Mutating a minibinder against tRNA pseudouridine synthase C

Our target is tRNA pseudouridine synthase C from Oceanospirillales, or possibly one domain of it. Its sequence is: MNQHAELNQLLVKLEAEMRAWSLWSATPPSASALQSTQPFCIDTLSFWEWVQWLMLPRFKQMIELKQRLPQGSNITPMAEEVILNAKIKSDKLIDYFSALDQLLSKSH

We start from this 67-residue minibinder: SKEEKIKIIKKLIERYKNNPEYKYVYYFNDPPNAEEFEPDIFEEGVYFVPIKIVIEDLEELLKKLEQ

The two are predicted to dock like this:
Amino acid sequence: MNQHAELNQLLVKLEAEMRAWSLWSATPPSASALQSTQPFCIDTLSFWEWVQWLMLPRFKQMIELKQRLPQGSNITPMAEEVILNAKIKSDKLIDYFSALDQLLSKSH
Amino acid sequence: SKEEKIKIIKKLIERYKNNPEYKYVYYFNDPPNAEEFEPDIFEEGVYFVPIKIVIEDLEELLKKLEQ
């Protein structure tokens, strides 16, 4: 299975799990909040808003446009701290972010 | 809340500093010091930022939040 197909499967699973845990919102953040220059837009967005409104659309675009995928992803540490702090009991969310980081850290 | 963000930021800085295998984080907007990085080769408007710089950005933000 190629990286784009594996990435697509992870994005679908991640969205489904976020929806199952009520982490998916119908209302987009403001344009100014989405334009934060900070890591994860951490000053203006929740982590889940960053995932839903920035990360997922951009990765889906990369798949659609057949763009080369990045190497060296480290999203899991942020996800772990957010999940721990909010006491989210999903066994799957951390695994999905870990798989995403592993996929995006492979050369080929 | 602000207090929760500060807590998360402190933990994230600790995690990145203590794990030398972490190389990069993606920014989907221009980072504050965009001229100090080469943009990632996969598209304009997405930055592949070295973890050292991510730590510096987080430390600067933390300083502002704690004032």
């Amino acid at each position: 299975m190629n990286q784009h197909a594996e990435l697509n499967q992870l994005l679908v699973k991640l969205e489904a799990e976020m929806r199952a845990w009520s982490l998916w919102s119908a209302t987009p953040p403001s344009a100014s909040a989405l334009q934060s220059t900070q890591p994860f837009c951490i000053d203006t967005l929740s982590f889940w808003e960053w995932v839903q409104w920035l990360m997922l659309p951009r990765f889906k675009q990369m798949i659609e446009l057949k763009q080369r995928l990045p190497q060296g992803s480290n999203i899991t540490p942020m996800a772990e701290e957010v999940i721990l702090n909010a006491k989210i009991k999903s066994d799957k969310l951390i695994d999905y972010f870990s798989a995403l980081d592993q996929l995006l850290s492979k050369s080929h | 809340s602000k207090e929760e963000k500060i807590k998360i930021i402190k933990k994230l800085i600790e995690r990145y500093k203590n794990n030398p295998e972490y190389k990069y984080v993606y920014y989907f907007n221009d980072p504050p010091n965009a001229e100090e990085f080469e943009p990632d080769i996969f598209e304009e408007g997405v930055y592949f930022v070295p973890i050292k710089i991510v730590i510096e950005d987080l430390e600067e933000l933390l300083k502002k939040l704690e004032q």

The site on the target combines helices and loops. One loop presents Pro39 and Phe40, a helical surface offers Trp50, Met55 and Phe59, and another loop runs through Pro70, Gln71 and Gly72 toward the acidic Glu80 and Glu81. All the structures and binding effects here, however plausible, are computed rather than measured. We compare each mutant with the parent sequence, meaning the best design so far.

Introduced into the starting design, F42D produces no net change in predicted binding. Phe42, on the binder's second strand, lies against the target's Met62, Arg68 and Pro70, whereas aspartate only grazes Met62. The ring apparently contributes little overall, and we keep the parent.

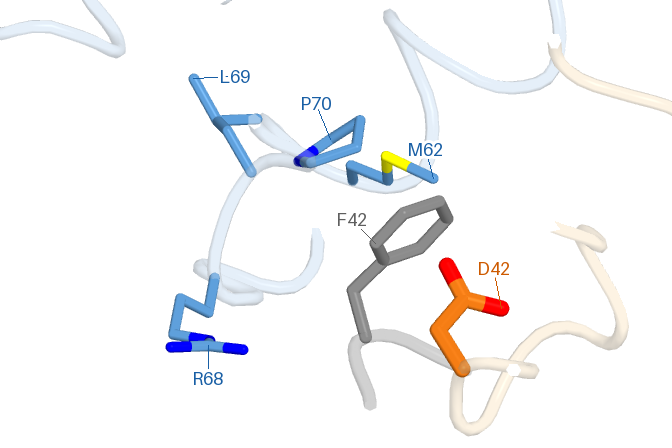
F42D is shown with the old side chain gray, the new one orange, and target residues Met62, Arg68, Leu69 and Pro70 blue. These views use one predicted model apiece and draw its polar contacts as dashes; a bond that most other predictions lack is treated as absent in the text.

With K5I/E43K included, the binder is expected to track the parent closely. Lys5, on its first helix, gives up a hydrogen bond to the target's Ile42 backbone, and Glu43, on its second strand, gives up one to the target's Gln67. Neither bond seems essential, and the mutant is set aside.

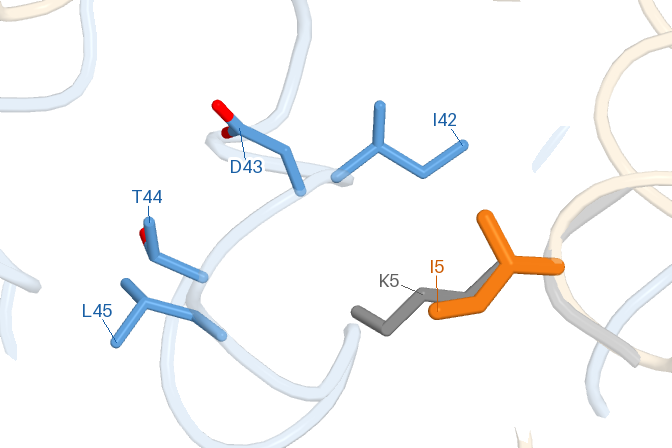
K5I is shown beside target residues Ile42 through Leu45.

In this binder, F48N is a predicted improvement for binding. Phe48, on the third strand, rests on the target's Pro70, Gln71 and Gly72. Asparagine instead hydrogen-bonds to the Gln71 backbone, while the binder's Tyr26 gains a bond to the Pro70 backbone. A smaller side chain may let this loop settle more comfortably. This mutant becomes the parent sequence.

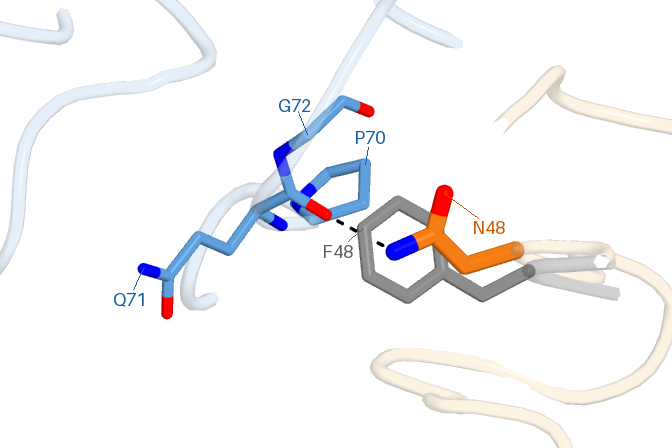
F48N is shown with the target's Pro70, Gln71 and Gly72.

The model suggests that E4D leaves affinity where it was. Both acids, on the binder's first helix, scarcely reach the target's Asn85, so shortening the side chain has little to disturb. The parent stands.

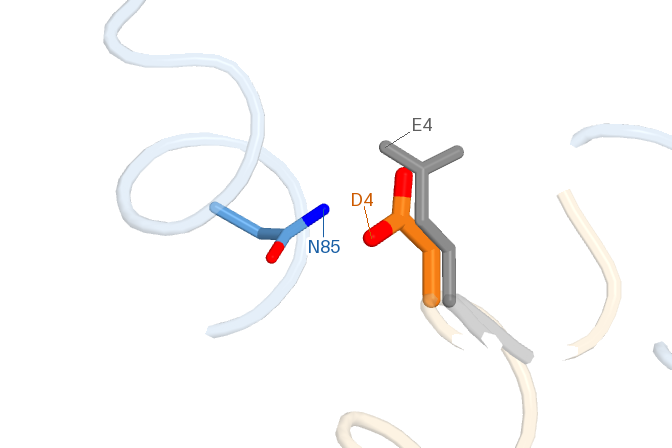
E4D is shown near the target's Asn85.

For R15L, the prediction is diminished affinity versus the parent. Arg15, on the binder's first helix, lies across the target's Pro77 and forms salt bridges with Glu80 and Glu81. Leucine keeps only a contact with Glu81, putting a greasy group beside charges that probably prefer a polar neighbour. We keep arginine.

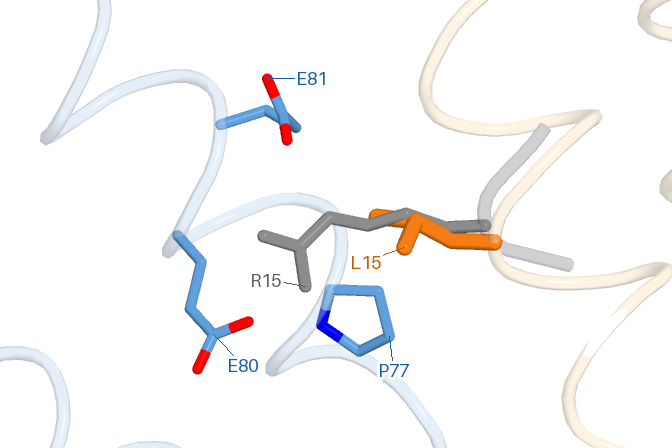
R15L is shown with the target's Pro77, Glu80 and Glu81.

Introduced into the parent, Y26L/P32K produces a computed gain in binding. On the binder's first strand, leucine retains tyrosine's contacts with the target's Phe59, Pro70 and Ser73, but loses Leu104 and the hydrogen bonds to the Pro70 and Gly72 backbones. The binder's Asn48 now bonds to Gly72. In a binder loop, Lys32 only brushes the target's Thr37, where proline rested. Leucine may fit more easily, but we cannot divide the credit. Both mutations go forward.

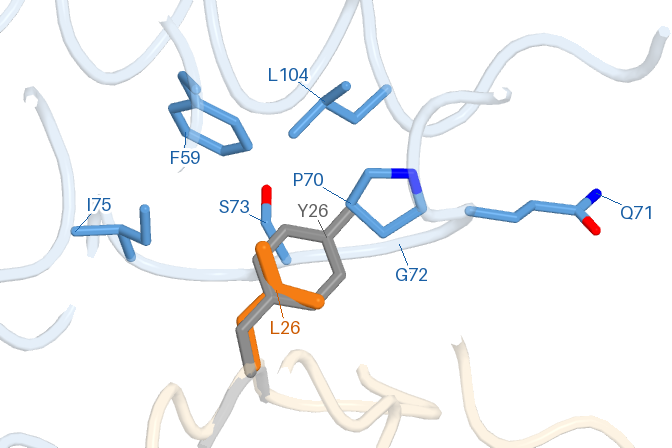
Y26L is shown among target residues including Phe59, Pro70, Ser73 and Leu104.

With F42V/N48L included, the binder is predicted to outbind its parent. Val42 keeps the contact with the target's Pro70 and releases Leu69, while Leu48 trades two hydrogen bonds to the target's backbone for packing against Gly72. Elsewhere, the binder's Phe28 gains contact with the target's Leu54. Together, two modest aliphatic side chains seem to suit this loop, and the pair joins the parent sequence.

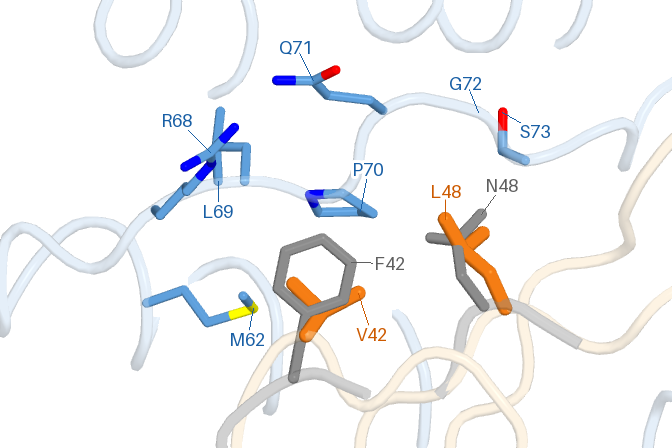
F42V/N48L is shown with the target's Met62 and Arg68 through Ser73.

In this binder, R15E is a neutral change for modelled binding. Glutamate loses both salt bridges to the target's Glu80 and Glu81 and hardly meets Pro77. Those bridges therefore look dispensable, and the earlier cost of leucine may reflect its hydrophobicity more than the missing positive charge. Arginine stays.

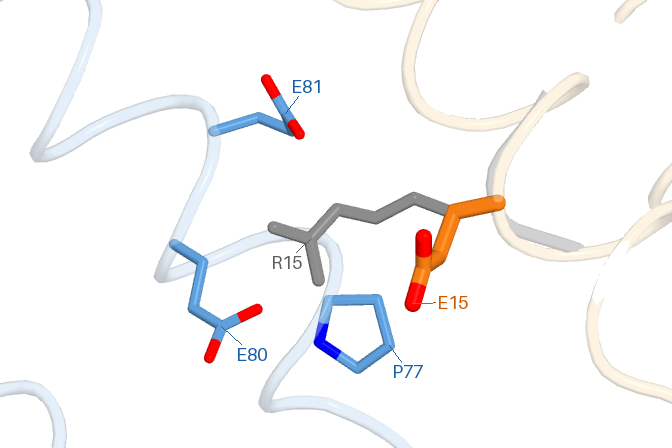
R15E is shown beside the target's Pro77, Glu80 and Glu81.

The model suggests that E4F/L26F leaves affinity unchanged. Phe4 settles against the target's Asn85, which glutamate hardly reached. Phe26 keeps leucine's packing partners and adds the target's Trp50, Met55 and Ile75, but loses a backbone hydrogen bond with Ser73. The extra contacts bring no apparent net benefit, so neither mutation is kept.

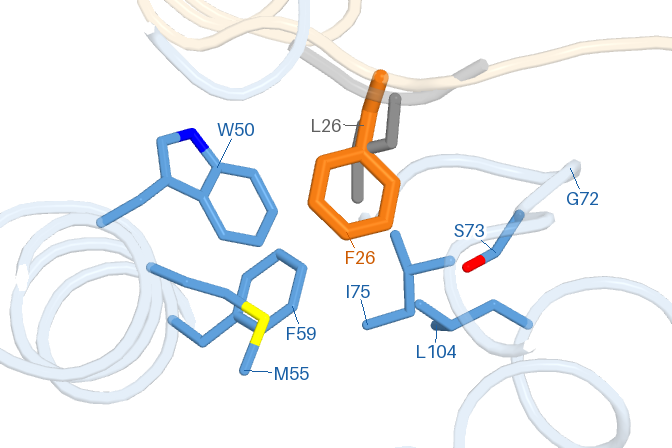
L26F is shown among target residues including Trp50, Met55, Phe59 and Ile75.

For L48F, predicted affinity falls below the parent's. The ring covers the target's Pro70 and Gln71 as well as leucine's partner, Gly72, yet contacts slip elsewhere, including that between the binder's Phe28 and the target's Leu54. Phenylalanine has now lost to both asparagine and leucine here, perhaps because it shifts how the binder sits. We keep leucine.

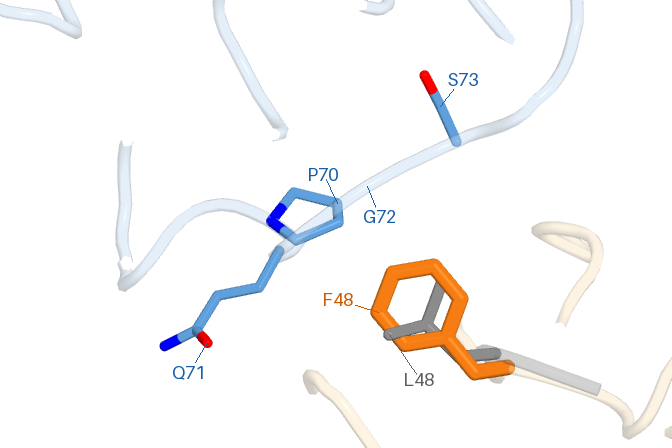
L48F is shown against target residues Pro70 through Ser73.

Introduced into the parent, Y27I/K32R produces a predicted loss in binding. Isoleucine, on the binder's first strand, meets the target's Pro39 as tyrosine did, and Arg32 makes fuller contact with the target's Thr37 than lysine did. These contacts do not explain the loss, and the pair is dropped.

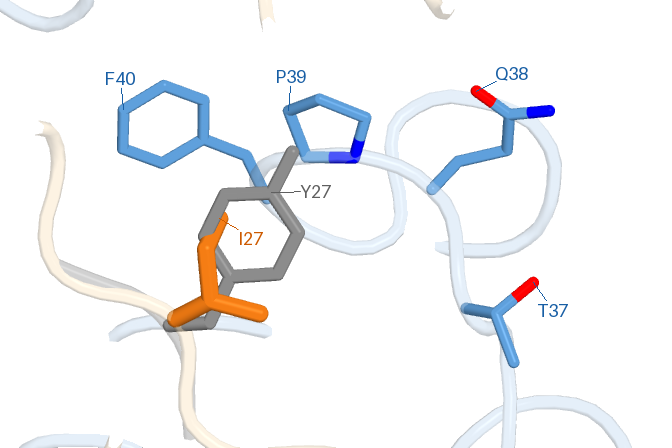
Y27I is shown with target residues Thr37 through Phe40.

As long as it carries Y27I/V42F, the binder is expected to underperform the parent. Ile27 again touches the target's Pro39, while Phe42 extends beyond the target's Pro70 to Leu69 and Gln71. The shared Y27I suggests that proline prefers an aromatic face to lean on, although that mutation is not tested alone. The parent is unchanged.

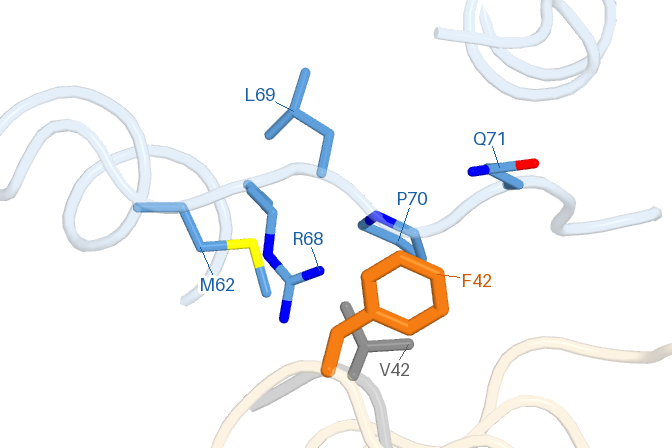
V42F is shown with the target's Met62 and Arg68 through Gln71.

In this binder, F28N/V54I is a large setback for predicted binding. Phe28, in the loop after the first strand, nestles among the target's Trp50, Leu54, Met55, Arg58 and Phe59, and asparagine retains only Leu54. Position 54 on the binder's second helix touches the target's Pro39 either way. A small polar amide in a mostly hydrophobic patch is the likelier cause, though the two mutations are not separated. Neither goes forward.

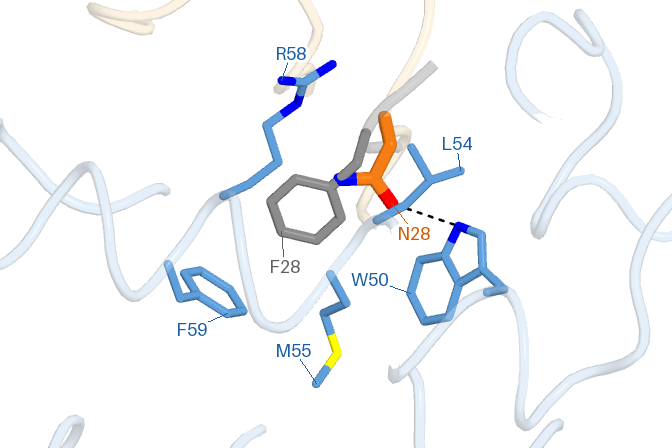
F28N is shown with the target's Trp50, Leu54, Met55, Arg58 and Phe59.

The model suggests that L26K leaves affinity far lower than before. Lysine still lies against the target's Phe59 and Pro70, and even hydrogen-bonds to the Pro70 and Gly72 backbones, but leucine's packing and backbone bond with Ser73 are gone. The new bonds probably cannot repay the cost of pulling a charge out of water. Leucine stays.

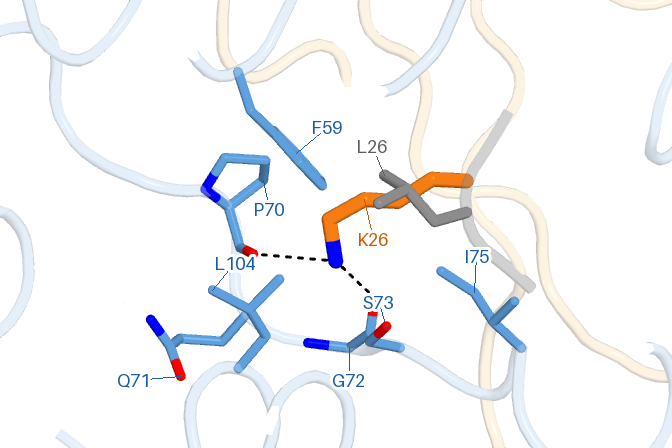
L26K is shown among target residues including Phe59, Pro70, Gly72 and Ser73.

For D30P/L48R, computed affinity holds at the parent's level. Position 30, in a binder loop, only skims the target's Thr37 with either residue. Arg48 exchanges leucine's contact with the target's Gly72 for packing on Gln71 and a hydrogen bond to its backbone. A long polar side chain seems acceptable here, but the parent stands.

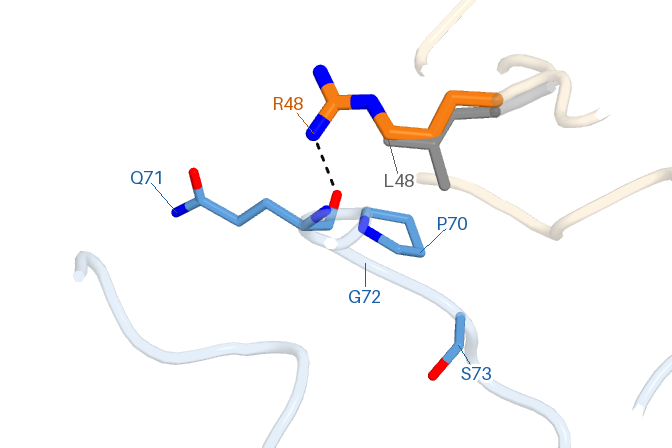
L48R is shown beside target residues Pro70 through Ser73.

Introduced into the parent, D30T/L58V produces no net change in modelled binding. Threonine remains as peripheral as aspartate to the target's Ser36 and Thr37. On the binder's second helix, the shorter Val58 still reaches the target's Pro39, which may be all this position needs. We keep the parent.

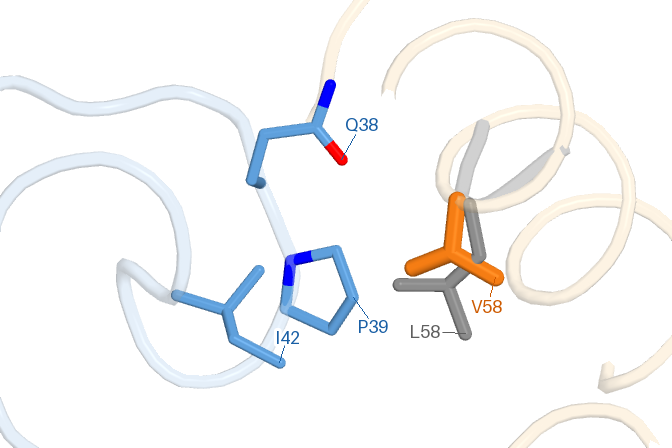
L58V is shown with the target's Gln38, Pro39 and Ile42.

With F28L included, the binder is predicted to stay close to the parent. Leucine keeps the target's Trp50 and Met55 while giving up Leu54, Arg58 and Phe59. Set beside the asparagine mutant, this suggests that hydrophobic character matters more here than the ring itself. Phe28 remains.

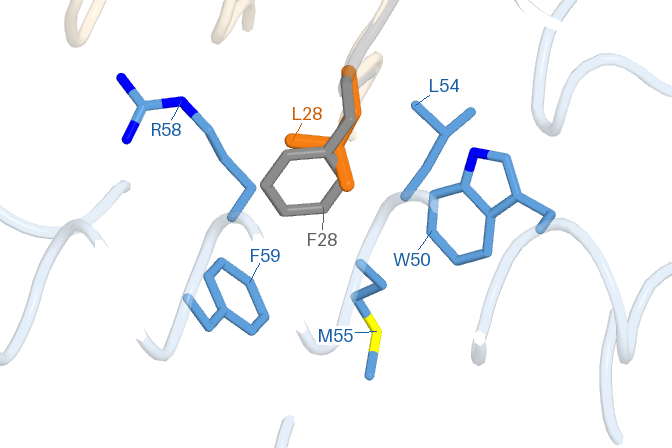
F28L is shown with the target's Trp50, Leu54, Met55, Arg58 and Phe59.

In this binder, Y22I/L48Y is predicted to be neutral for binding. Ile22, in the loop before the first strand, keeps tyrosine's contact with the target's Asn74 but loses Pro77. Tyr48 leaves the target's Gly72 for Pro70 and Gln71, hydrogen-bonding to the Gln71 backbone. That bond might explain why this ring is tolerated where phenylalanine is not, though the second mutation clouds the comparison. Neither is kept.

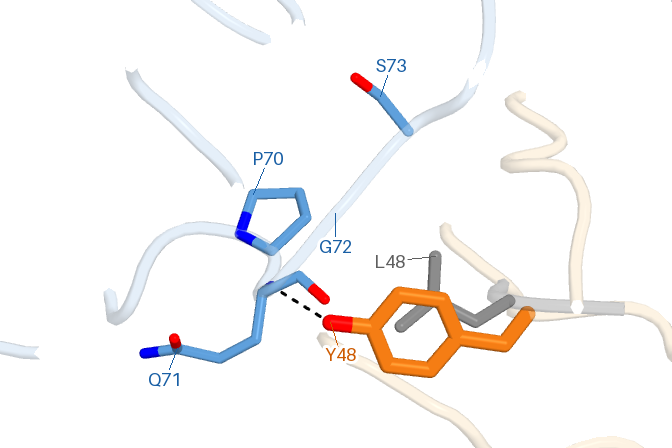
L48Y is shown against target residues Pro70 through Ser73.

The best design overall therefore carries Y26L/P32K/F42V/F48L relative to the start. It is predicted to bind far better, with a confidently modelled interface, and its sequence is: SKEEKIKIIKKLIERYKNNPEYKYVLYFNDPKNAEEFEPDIVEEGVYLVPIKIVIEDLEELLKKLEQ

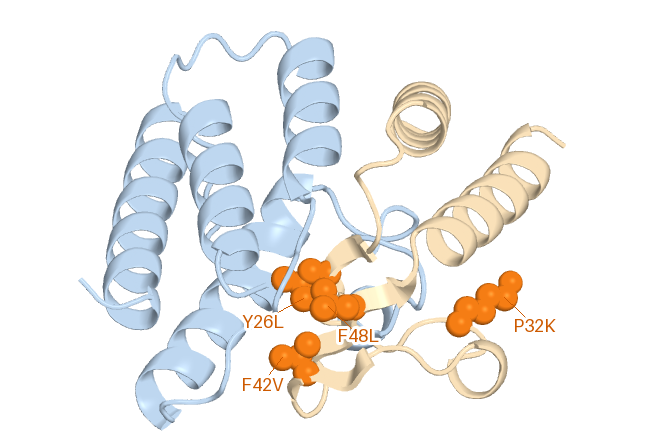
The whole final complex is shown with the target pale blue, the binder pale orange, and side chains that differ from the start as orange spheres.

So what does this target want? The predictions favor hydrophobic side chains at binder positions 26 and 28, facing the target's Trp50, Met55, Phe59 and Pro70. Leucine or phenylalanine appears to serve at either. The largest predicted losses come with lysine at 26 and, in a double mutant, asparagine at 28. Between them, keeping the binder's Tyr27 against the target's Pro39 looks safer than using isoleucine.

Along the target's Pro70 loop, the predictions favor the binder's Val42 and Leu48 as a pair. Position 48 also seems to accept arginine or tyrosine, which hydrogen-bond to the target's backbone, but phenylalanine is best avoided. Binder position 15, beside the target's acidic pair, does better with either charge than with leucine. The binder's Ile8, Leu12 and Val25 supply further packing, though their preferences are untested. Overall, the predictions favor a nonpolar centre and a comfortable fit against the loops over simply adding bulk or hydrogen bonds.